# Sequence changes in a nanobody against an *Actinoplanes regularis* PH domain-containing protein

## The target and its binding site

The target was a PH domain-containing protein from *Actinoplanes regularis*; the sequence studied may be one domain of it. PH domains are a widespread fold, many of which bind membrane lipids or other proteins. All structures and binding outcomes described here were computed, and none was measured in a laboratory.

Target sequence: MHDGKTDGDSFTTRGGVAFVDRAATPQRLEPAPAGGWYVTWPFARLRVDAHGVEIASMFGDVTVTRDNLVSISRFRRVPVLSDGFKFVVADRDDAVVFWALNPSTVLRRLREHHWPVRGDA

The binder was a nanobody, a single antibody domain that contacts its target mainly through three loops, CDR1, CDR2 and CDR3, held on a framework. Residues are numbered sequentially along each chain.

Starting nanobody sequence: QVQLQESGGGLVQAGDSLRLSCTTSGSISSILITGWFRQAPGEEREFGASIDYRGRTDYADSVKGRFTISRDNAKNTVYLQMNSLKAEDTAVYYCAALVLEDPRTGLAVAYWGQGTQVTVSS

The modelled site centred on a target strand containing Trp37, Tyr38 and Val39, the adjoining loop from Thr40 to Phe43, and a second loop with Met58 and Phe59. Much of this surface was nonpolar or aromatic, with target Arg14 adding positive charge. In the starting model, binder Leu32 and Ile33 in CDR1 covered target Met58, while CDR3 ran beside the target strand. There, the backbones of binder Gly106 and Ala108 hydrogen-bonded to the backbone of target Tyr38, and Ala108 also to that of target Thr40. Framework residues Phe37, Arg45, Phe47 and Trp112 completed the contact. Each trial below was compared with the parent sequence, meaning the best design reached by that point.

## 1. Trial 1: tryptophan in place of Leu107

Tryptophan in place of Leu107 was predicted to enhance affinity, and the mutation was carried into the parent sequence. Position 107 lies in CDR3, where the original leucine rested against target Tyr38. Tryptophan kept that same partner. Its larger aromatic surface may have covered the tyrosine more fully in this background, although the kind of contact did not change.

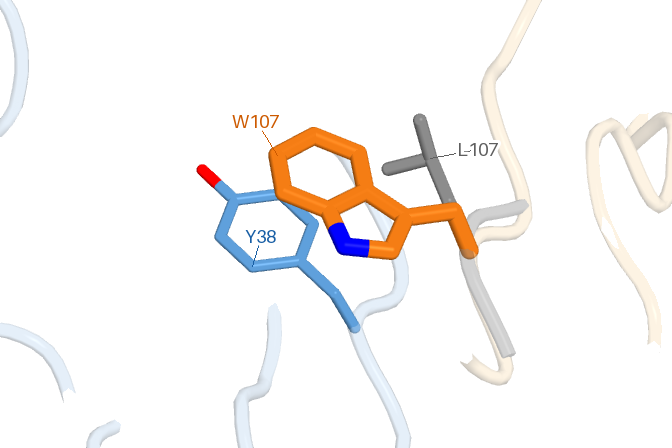
Close-up of tryptophan in place of binder Leu107, with the old side chain in gray, the new one in orange and target Tyr38 in blue. The close-ups each come from a single predicted structure, whose polar contacts are dashed; a bond that most other predictions lack is treated as absent in the text.

## 2. Trial 2: leucine in place of Ala97

The sequence containing leucine in place of Ala97 was predicted to bind the target far more loosely, so the parent sequence was retained. Ala97, in CDR3, had only grazed target Phe43. With leucine there, the model gave no dependable placement of the binder. The longer side chain may have been too bulky for a spot that had held a small one.

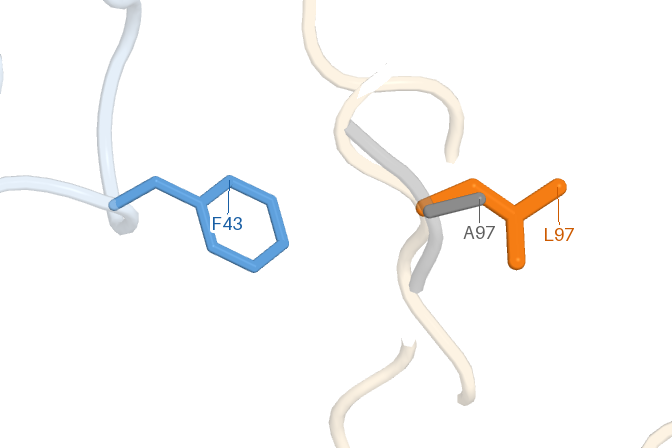
Close-up of leucine in place of binder Ala97, near target Phe43.

## 3. Trial 3: valine in place of Leu32, aspartate in place of Tyr53, glycine in place of Asp58 and alanine in place of Thr105

Once these four mutations were introduced together, the nanobody was predicted to become a far weaker binder, and the parent sequence stood. Leu32 in CDR1 had covered target Met58 and Phe59, and Tyr53 in CDR2 had also lain on Met58. Asp58, in CDR2, had formed a salt bridge with target Arg45, whereas Thr105 in CDR3 had merely brushed target Gly36. The variant's binding pose was too uncertain to show which contacts survived. Aspartate is charged and would be expected to suit nonpolar Met58 less well than tyrosine, but the trial could not separate the four effects.

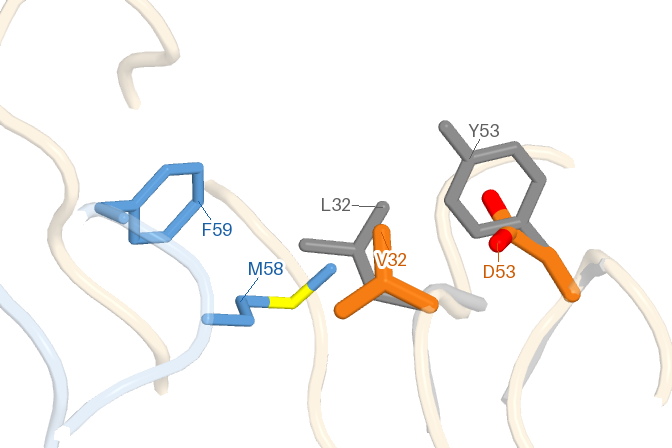
Close-up of valine in place of binder Leu32 and aspartate in place of binder Tyr53, with the variant laid onto the earlier design's pose beside target Met58 and Phe59.

## 4. Trial 4: glutamate in place of Ala96 and valine in place of Ala110

Glutamate in place of Ala96 and valine in place of Ala110, on the parent sequence: predicted binding was far down, and neither mutation was kept. Both positions are in CDR3, and both alanines had touched target Phe43. The backbone of Ala110 had also hydrogen-bonded to target Thr40. No trustworthy arrangement emerged for the pair. Placing a charged glutamate near an aromatic ring may have been unfavourable, though valine's share remained unknown.

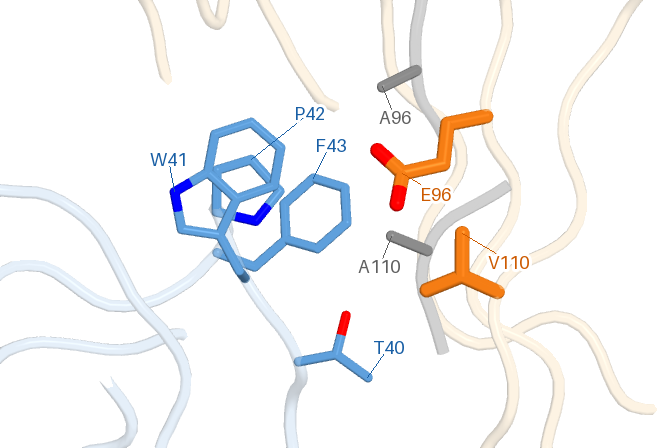
Close-up of glutamate in place of binder Ala96 and valine in place of binder Ala110, near target Thr40, Trp41, Pro42 and Phe43.

## 5. Trial 5: glutamate in place of Ser50, leucine in place of Trp107, glutamine in place of Ala108 and methionine in place of Ala110

With these four mutations in place, predicted binding rose, and all four entered the parent sequence. Ser50 in CDR2 had made no steady contact; Glu50 formed a salt bridge with target Arg14 and touched target Phe43. In CDR3, Leu107 only skimmed target Tyr38. Gln108 hydrogen-bonded to Tyr38 through both its backbone and its side chain, but the earlier backbone link to target Thr40 was lost. Met110 stayed against Phe43 without the former backbone bond to Thr40.

The whole pose also shifted. Binder Phe47 gained contact with target Pro42 and Phe43, and binder Asp52 with target Met58, while Leu32, Ala96 and Leu98 each gave up a contact. The new opposite-charge pairing at Arg14 may have helped, but the gain belonged to the group.

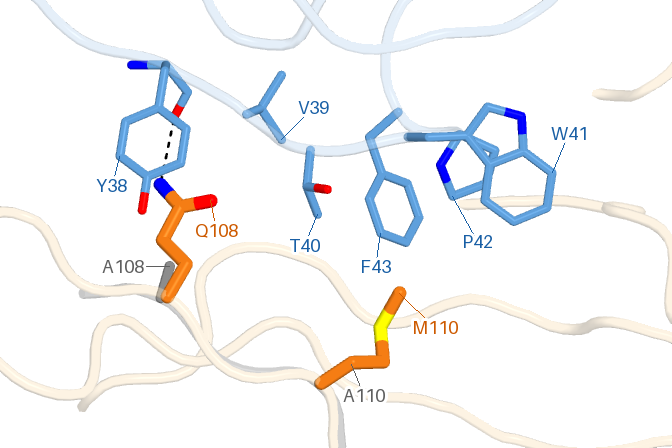
Close-up of glutamine in place of binder Ala108 and methionine in place of binder Ala110, with the old binder laid onto the new pose near target Tyr38, Val39, Thr40, Trp41, Pro42 and Phe43.

## 6. Trial 6: glutamine in place of Glu50

Glutamine in place of Glu50 was predicted to leave affinity about intact, and the parent sequence kept its glutamate. At this CDR2 position, glutamine exchanged the salt bridge with target Arg14 for a hydrogen bond and still touched target Phe43. A polar side chain able to reach the arginine may therefore have been sufficient here, with or without a full negative charge.

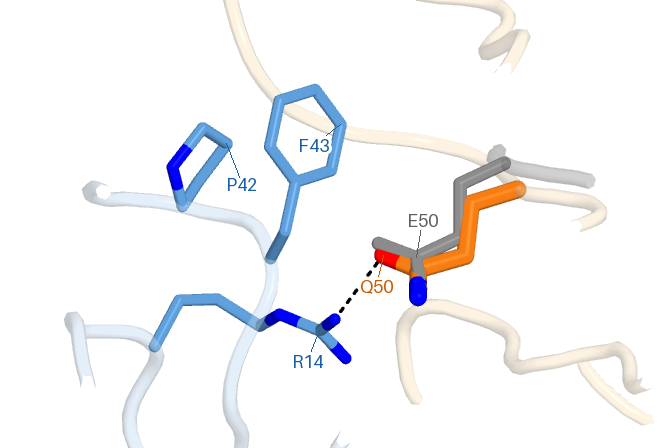
Close-up of glutamine in place of binder Glu50, near target Arg14, Pro42 and Phe43.

## 7. Trial 7: phenylalanine in place of Ile33 and tryptophan in place of Leu107

The sequence containing phenylalanine in place of Ile33 and tryptophan in place of Leu107 was predicted to bind the target far more loosely, and the parent sequence was unchanged. Ile33 in CDR1 had sat between target Phe43 and Met58, while Leu107 in CDR3 had lightly met target Tyr38. The model could not place the double variant reliably. Phenylalanine may have been too large for the space at position 33, but the two effects could not be divided.

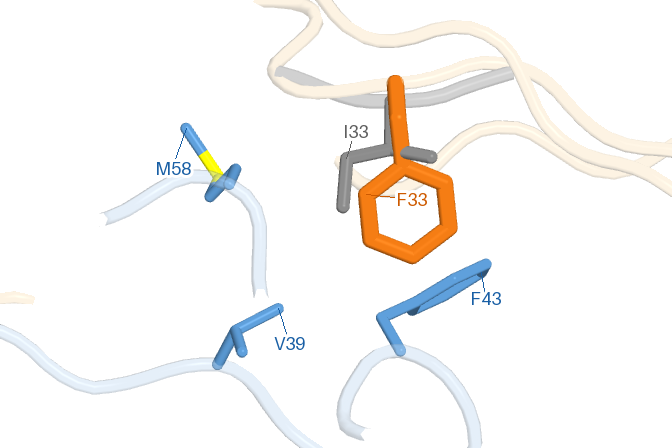
Close-up of phenylalanine in place of binder Ile33, with the variant laid onto the earlier design's pose near target Val39, Phe43 and Met58.

## 8. Trial 8: lysine in place of Arg56 and phenylalanine in place of Leu107

Once lysine replaced Arg56 and phenylalanine replaced Leu107, the nanobody was predicted to become a weaker binder, and both mutations were set aside. Arg56, in CDR2, had formed a salt bridge with target Asp61 and a side-chain hydrogen bond to the backbone of target Ser57. Lysine kept only the hydrogen bond. Phe107 met target Tyr38 as lightly as leucine had, and binder Leu98 gained target Val39. The missing salt bridge may have contributed to the decline.

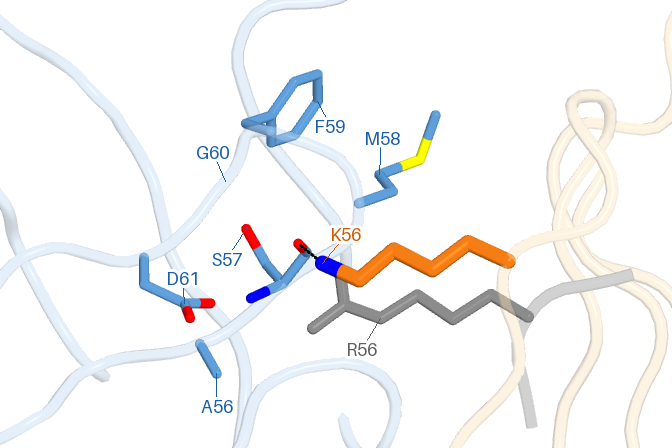
Close-up of lysine in place of binder Arg56, near target Ala56, Ser57, Met58, Phe59, Gly60 and Asp61.

## 9. Trial 9: isoleucine in place of Arg56

Isoleucine in place of Arg56, on the parent sequence: predicted binding was down, and arginine was retained. Isoleucine made no steady contact with the target, so both the salt bridge to target Asp61 and the hydrogen bond to Ser57 disappeared. Binder Arg54 gained contact with target Met58, while binder Leu98 lost target Thr40. An uncharged, nonpolar side chain could not replace arginine's polar interactions, which probably explains at least part of the loss.

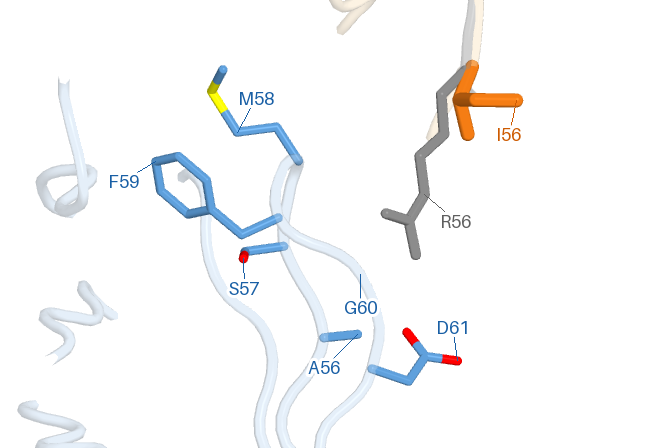
Close-up of isoleucine in place of binder Arg56, near target Ala56, Ser57, Met58, Phe59, Gly60 and Asp61.

## 10. Trial 10: alanine in place of Gln108 and serine in place of Met110

With alanine in place of Gln108 and serine in place of Met110, predicted binding rose, and both mutations joined the parent sequence. In CDR3, Ala108 restored the backbone hydrogen bonds to target Tyr38 and Thr40 and touched target Phe59. Ser110 bonded to Thr40 through its backbone and side chain, reached the backbone of target Trp41, and remained against target Phe43.

The pose shifted again. Binder Leu32, Ala96 and Leu98 regained target Phe59, Phe43 and Val39, respectively. Phe47 lost Pro42 and Phe43, and Glu50 lost Phe43 but kept its salt bridge with Arg14. The added polar bonding around Thr40 may have favoured the pair, whose separate contributions were not tested.

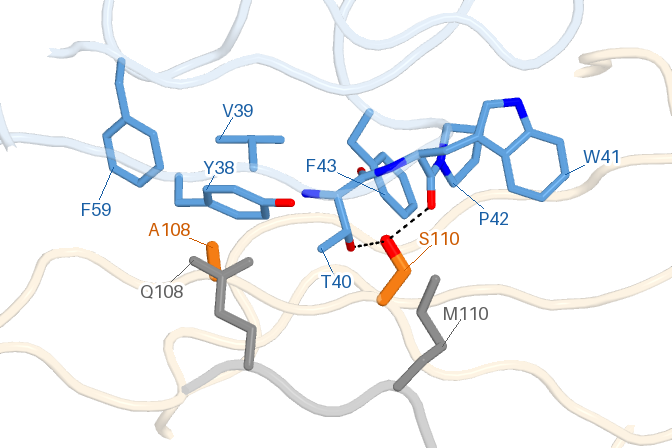
Close-up of alanine in place of binder Gln108 and serine in place of binder Met110, near target Tyr38, Val39, Thr40, Trp41, Pro42, Phe43 and Phe59.

## 11. Trial 11: valine in place of Gly106

Valine in place of Gly106 was predicted to diminish affinity, and glycine stayed in the parent sequence. This CDR3 residue kept its backbone-to-backbone hydrogen bond with target Tyr38, and valine added contacts with target Trp37 and Phe59. The contacts alone therefore did not explain the decline.

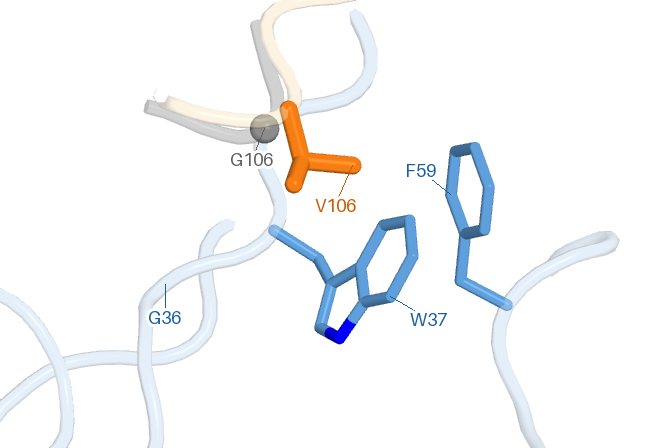
Close-up of valine in place of binder Gly106, near target Gly36, Trp37 and Phe59.

## 12. Trial 12: alanine in place of Leu32, asparagine in place of Asp58, phenylalanine in place of Leu100 and threonine in place of Ser110

The sequence containing these four mutations was predicted to bind the target more loosely, and the parent sequence was kept. In CDR1, Ala32 retained target Met58 but lost Phe59. Asn58 in CDR2 grazed target Arg14 and Arg45. In CDR3, Phe100 gained Met58 and Phe59, while Thr110 preserved serine's hydrogen bonds and added contact with target Pro42. Binder Leu98 also gained Met58, but Ile33 and Tyr53 lost it. The smaller nonpolar surface at position 32 may have contributed, though the combined result could not be assigned to it.

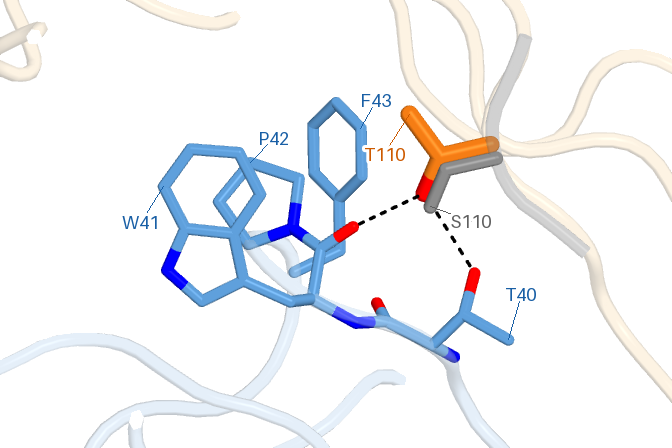
Close-up of threonine in place of binder Ser110, near target Thr40, Trp41, Pro42 and Phe43.

## 13. Trial 13: asparagine in place of Ile33, arginine in place of Tyr53, threonine in place of Asp58 and isoleucine in place of Val109

Once these four mutations were introduced, the nanobody was predicted to become a far weaker binder, and none was carried forward. Asn33 still touched target Phe43 and Met58, but Arg53 lost the contact that Tyr53 had made with Met58. Thr58 and Ile109 kept the faint contacts of their predecessors with target Arg14 and Thr40. Elsewhere, Glu50 gained Phe43, Leu98 gained Met58 and Phe37 lost Phe43. Polar asparagine was probably a poorer match than isoleucine for this nonpolar patch, but its individual effect was not isolated.

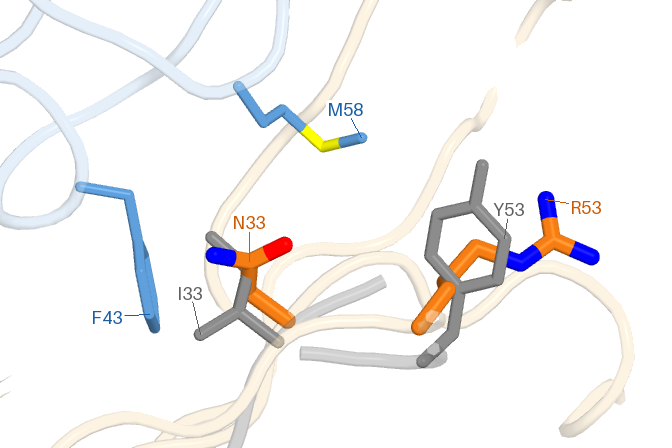
Close-up of asparagine in place of binder Ile33 and arginine in place of binder Tyr53, near target Phe43 and Met58.

## 14. Trial 14: valine in place of Tyr53, isoleucine in place of Ala97, proline in place of Leu100 and leucine in place of Ala108

Valine in place of Tyr53, isoleucine in place of Ala97, proline in place of Leu100 and leucine in place of Ala108, on the parent sequence: predicted binding was far down, and the parent sequence remained. Tyr53 had covered target Met58, Ala97 had grazed Phe43, and Leu100 had grazed Trp37. Ala108 had supplied backbone bonds to target Tyr38 and Thr40 as well as contact with Phe59. The variant's placement was too unsure to reveal which of these were lost, so no single mutation could be held responsible.

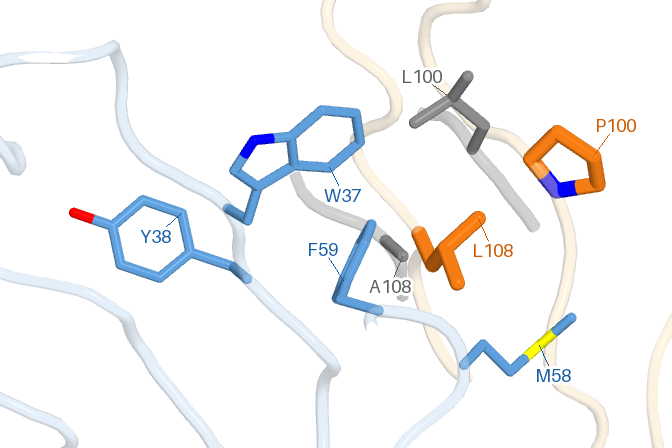
Close-up of proline in place of binder Leu100 and leucine in place of binder Ala108, near target Trp37, Tyr38, Met58 and Phe59.

## 15. Trial 15: isoleucine in place of Ala96, tryptophan in place of Ala97, phenylalanine in place of Gly106 and tyrosine in place of Leu107

With these four CDR3 mutations in place, predicted binding fell greatly, and the parent sequence was retained. Ile96 touched target Pro42 as well as Phe43, Trp97 still only skimmed Phe43, and Tyr107 stayed on target Tyr38. Phe106 gained Trp37 while keeping its backbone bond to Tyr38. Elsewhere, the salt bridge between binder Glu50 and target Arg14 was lost, as was the side-chain bond from Ser110 to the backbone of Thr40. Phe37 exchanged target Phe43 for Arg14. Those lost polar links may have outweighed the added nonpolar contact.

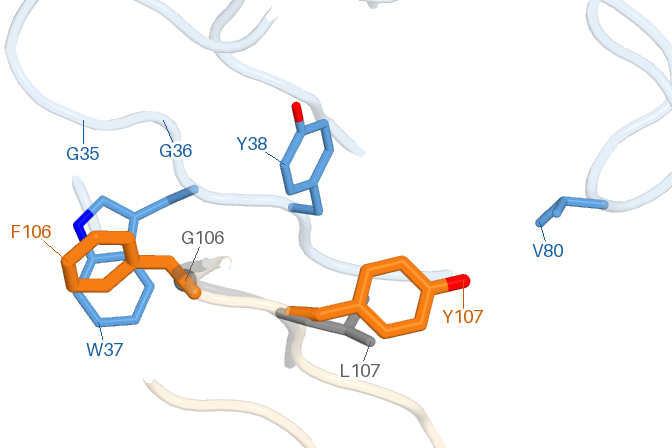
Close-up of phenylalanine in place of binder Gly106 and tyrosine in place of binder Leu107, near target Gly35, Gly36, Trp37, Tyr38 and Val80.

## 16. Trial 16: valine in place of Leu32 and alanine in place of Ile33

Valine in place of Leu32 and alanine in place of Ile33 were together predicted to diminish affinity greatly, and neither was kept. In CDR1, Val32 barely reached target Met58 and lost Phe59, while Ala33 held Phe43 but lost Met58. Binder Asp58 gained a salt bridge with target Arg14 and Glu50 gained Phe43, whereas Phe37 lost Phe43. The two smaller side chains probably left Met58 less well covered.

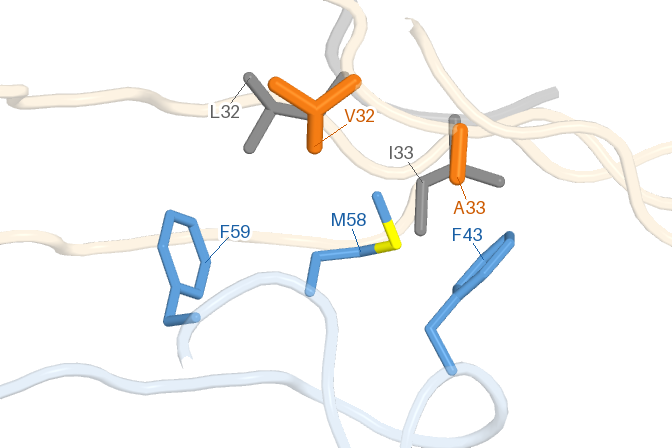
Close-up of valine in place of binder Leu32 and alanine in place of binder Ile33, near target Phe43, Met58 and Phe59.

## 17. Trial 17: phenylalanine in place of Ala108 and tyrosine in place of Ser110

The sequence containing phenylalanine in place of Ala108 and tyrosine in place of Ser110 was predicted to bind the target far more loosely, and the parent sequence was unchanged. These CDR3 residues had provided the hydrogen bonds to target Tyr38, Thr40 and Trp41. The model offered no settled position for the variant, so the fate of those bonds was unclear. Two large aromatic side chains may have been difficult to fit where small ones had been.

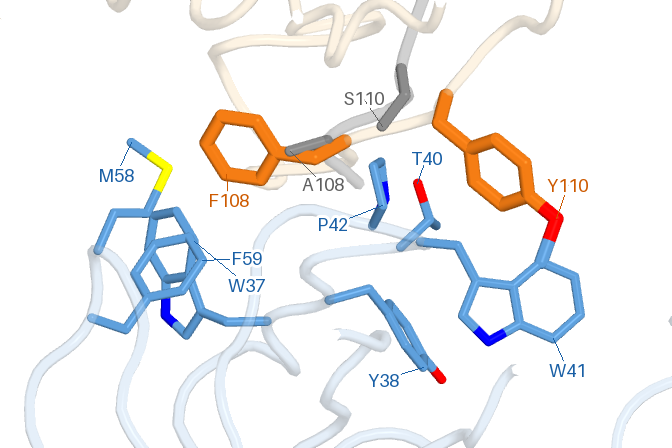
Close-up of phenylalanine in place of binder Ala108 and tyrosine in place of binder Ser110, near target Trp37, Tyr38, Thr40, Trp41, Pro42, Met58 and Phe59.

## The final design

The best design overall was the parent sequence established in Trial 10. It differed from the starting nanobody by glutamate in place of Ser50 and serine in place of Ala110, and its predicted binding was far better. Confidence in its modelled interface was moderate.

Final nanobody sequence: QVQLQESGGGLVQAGDSLRLSCTTSGSISSILITGWFRQAPGEEREFGAEIDYRGRTDYADSVKGRFTISRDNAKNTVYLQMNSLKAEDTAVYYCAALVLEDPRTGLAVSYWGQGTQVTVSS

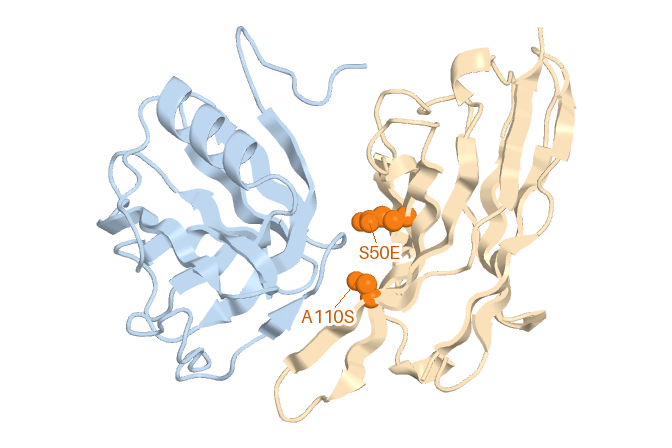
The whole final complex, with the target in pale blue, the binder in pale orange and the side chains that differ from the start shown as orange spheres.

## What this target wants from a binder

The predictions favored a nonpolar CDR1 surface over target Phe43 and Met58. Leucine at position 32 and isoleucine at 33 filled this role, and every replacement tried there accompanied a decline, though always alongside other mutations. Tyrosine at 53 also covered Met58; aspartate, arginine and valine appeared only in weaker combinations.

In CDR2, position 50 favored a polar side chain that could reach target Arg14, with glutamate and glutamine predicted to perform about equally. Arginine at 56 was better supported: isoleucine alone weakened predicted binding, and lysine did so in a pair. Both lost the salt bridge to target Asp61.

In CDR3, the predictions favored small residues beside the target strand. Glycine at 106 was preferred to valine even though the backbone bond survived, and alanine at 97 was strongly preferred to leucine. Alanine at 108 and serine at 110 together supported hydrogen bonding around target Tyr38, Thr40 and Trp41, but their separate value remained untested. Large aromatic residues at both positions were best avoided. Position 107 gave no fixed rule: tryptophan helped in the starting background, yet leucine belonged to the final design.

More broadly, extra contact did not guarantee stronger predicted binding. The predictions favored nonpolar cover over Phe43 and Met58, polar partners for Arg14 and Asp61, and a compact CDR3 edge that kept its hydrogen bonds to the target strand and the loop beyond it.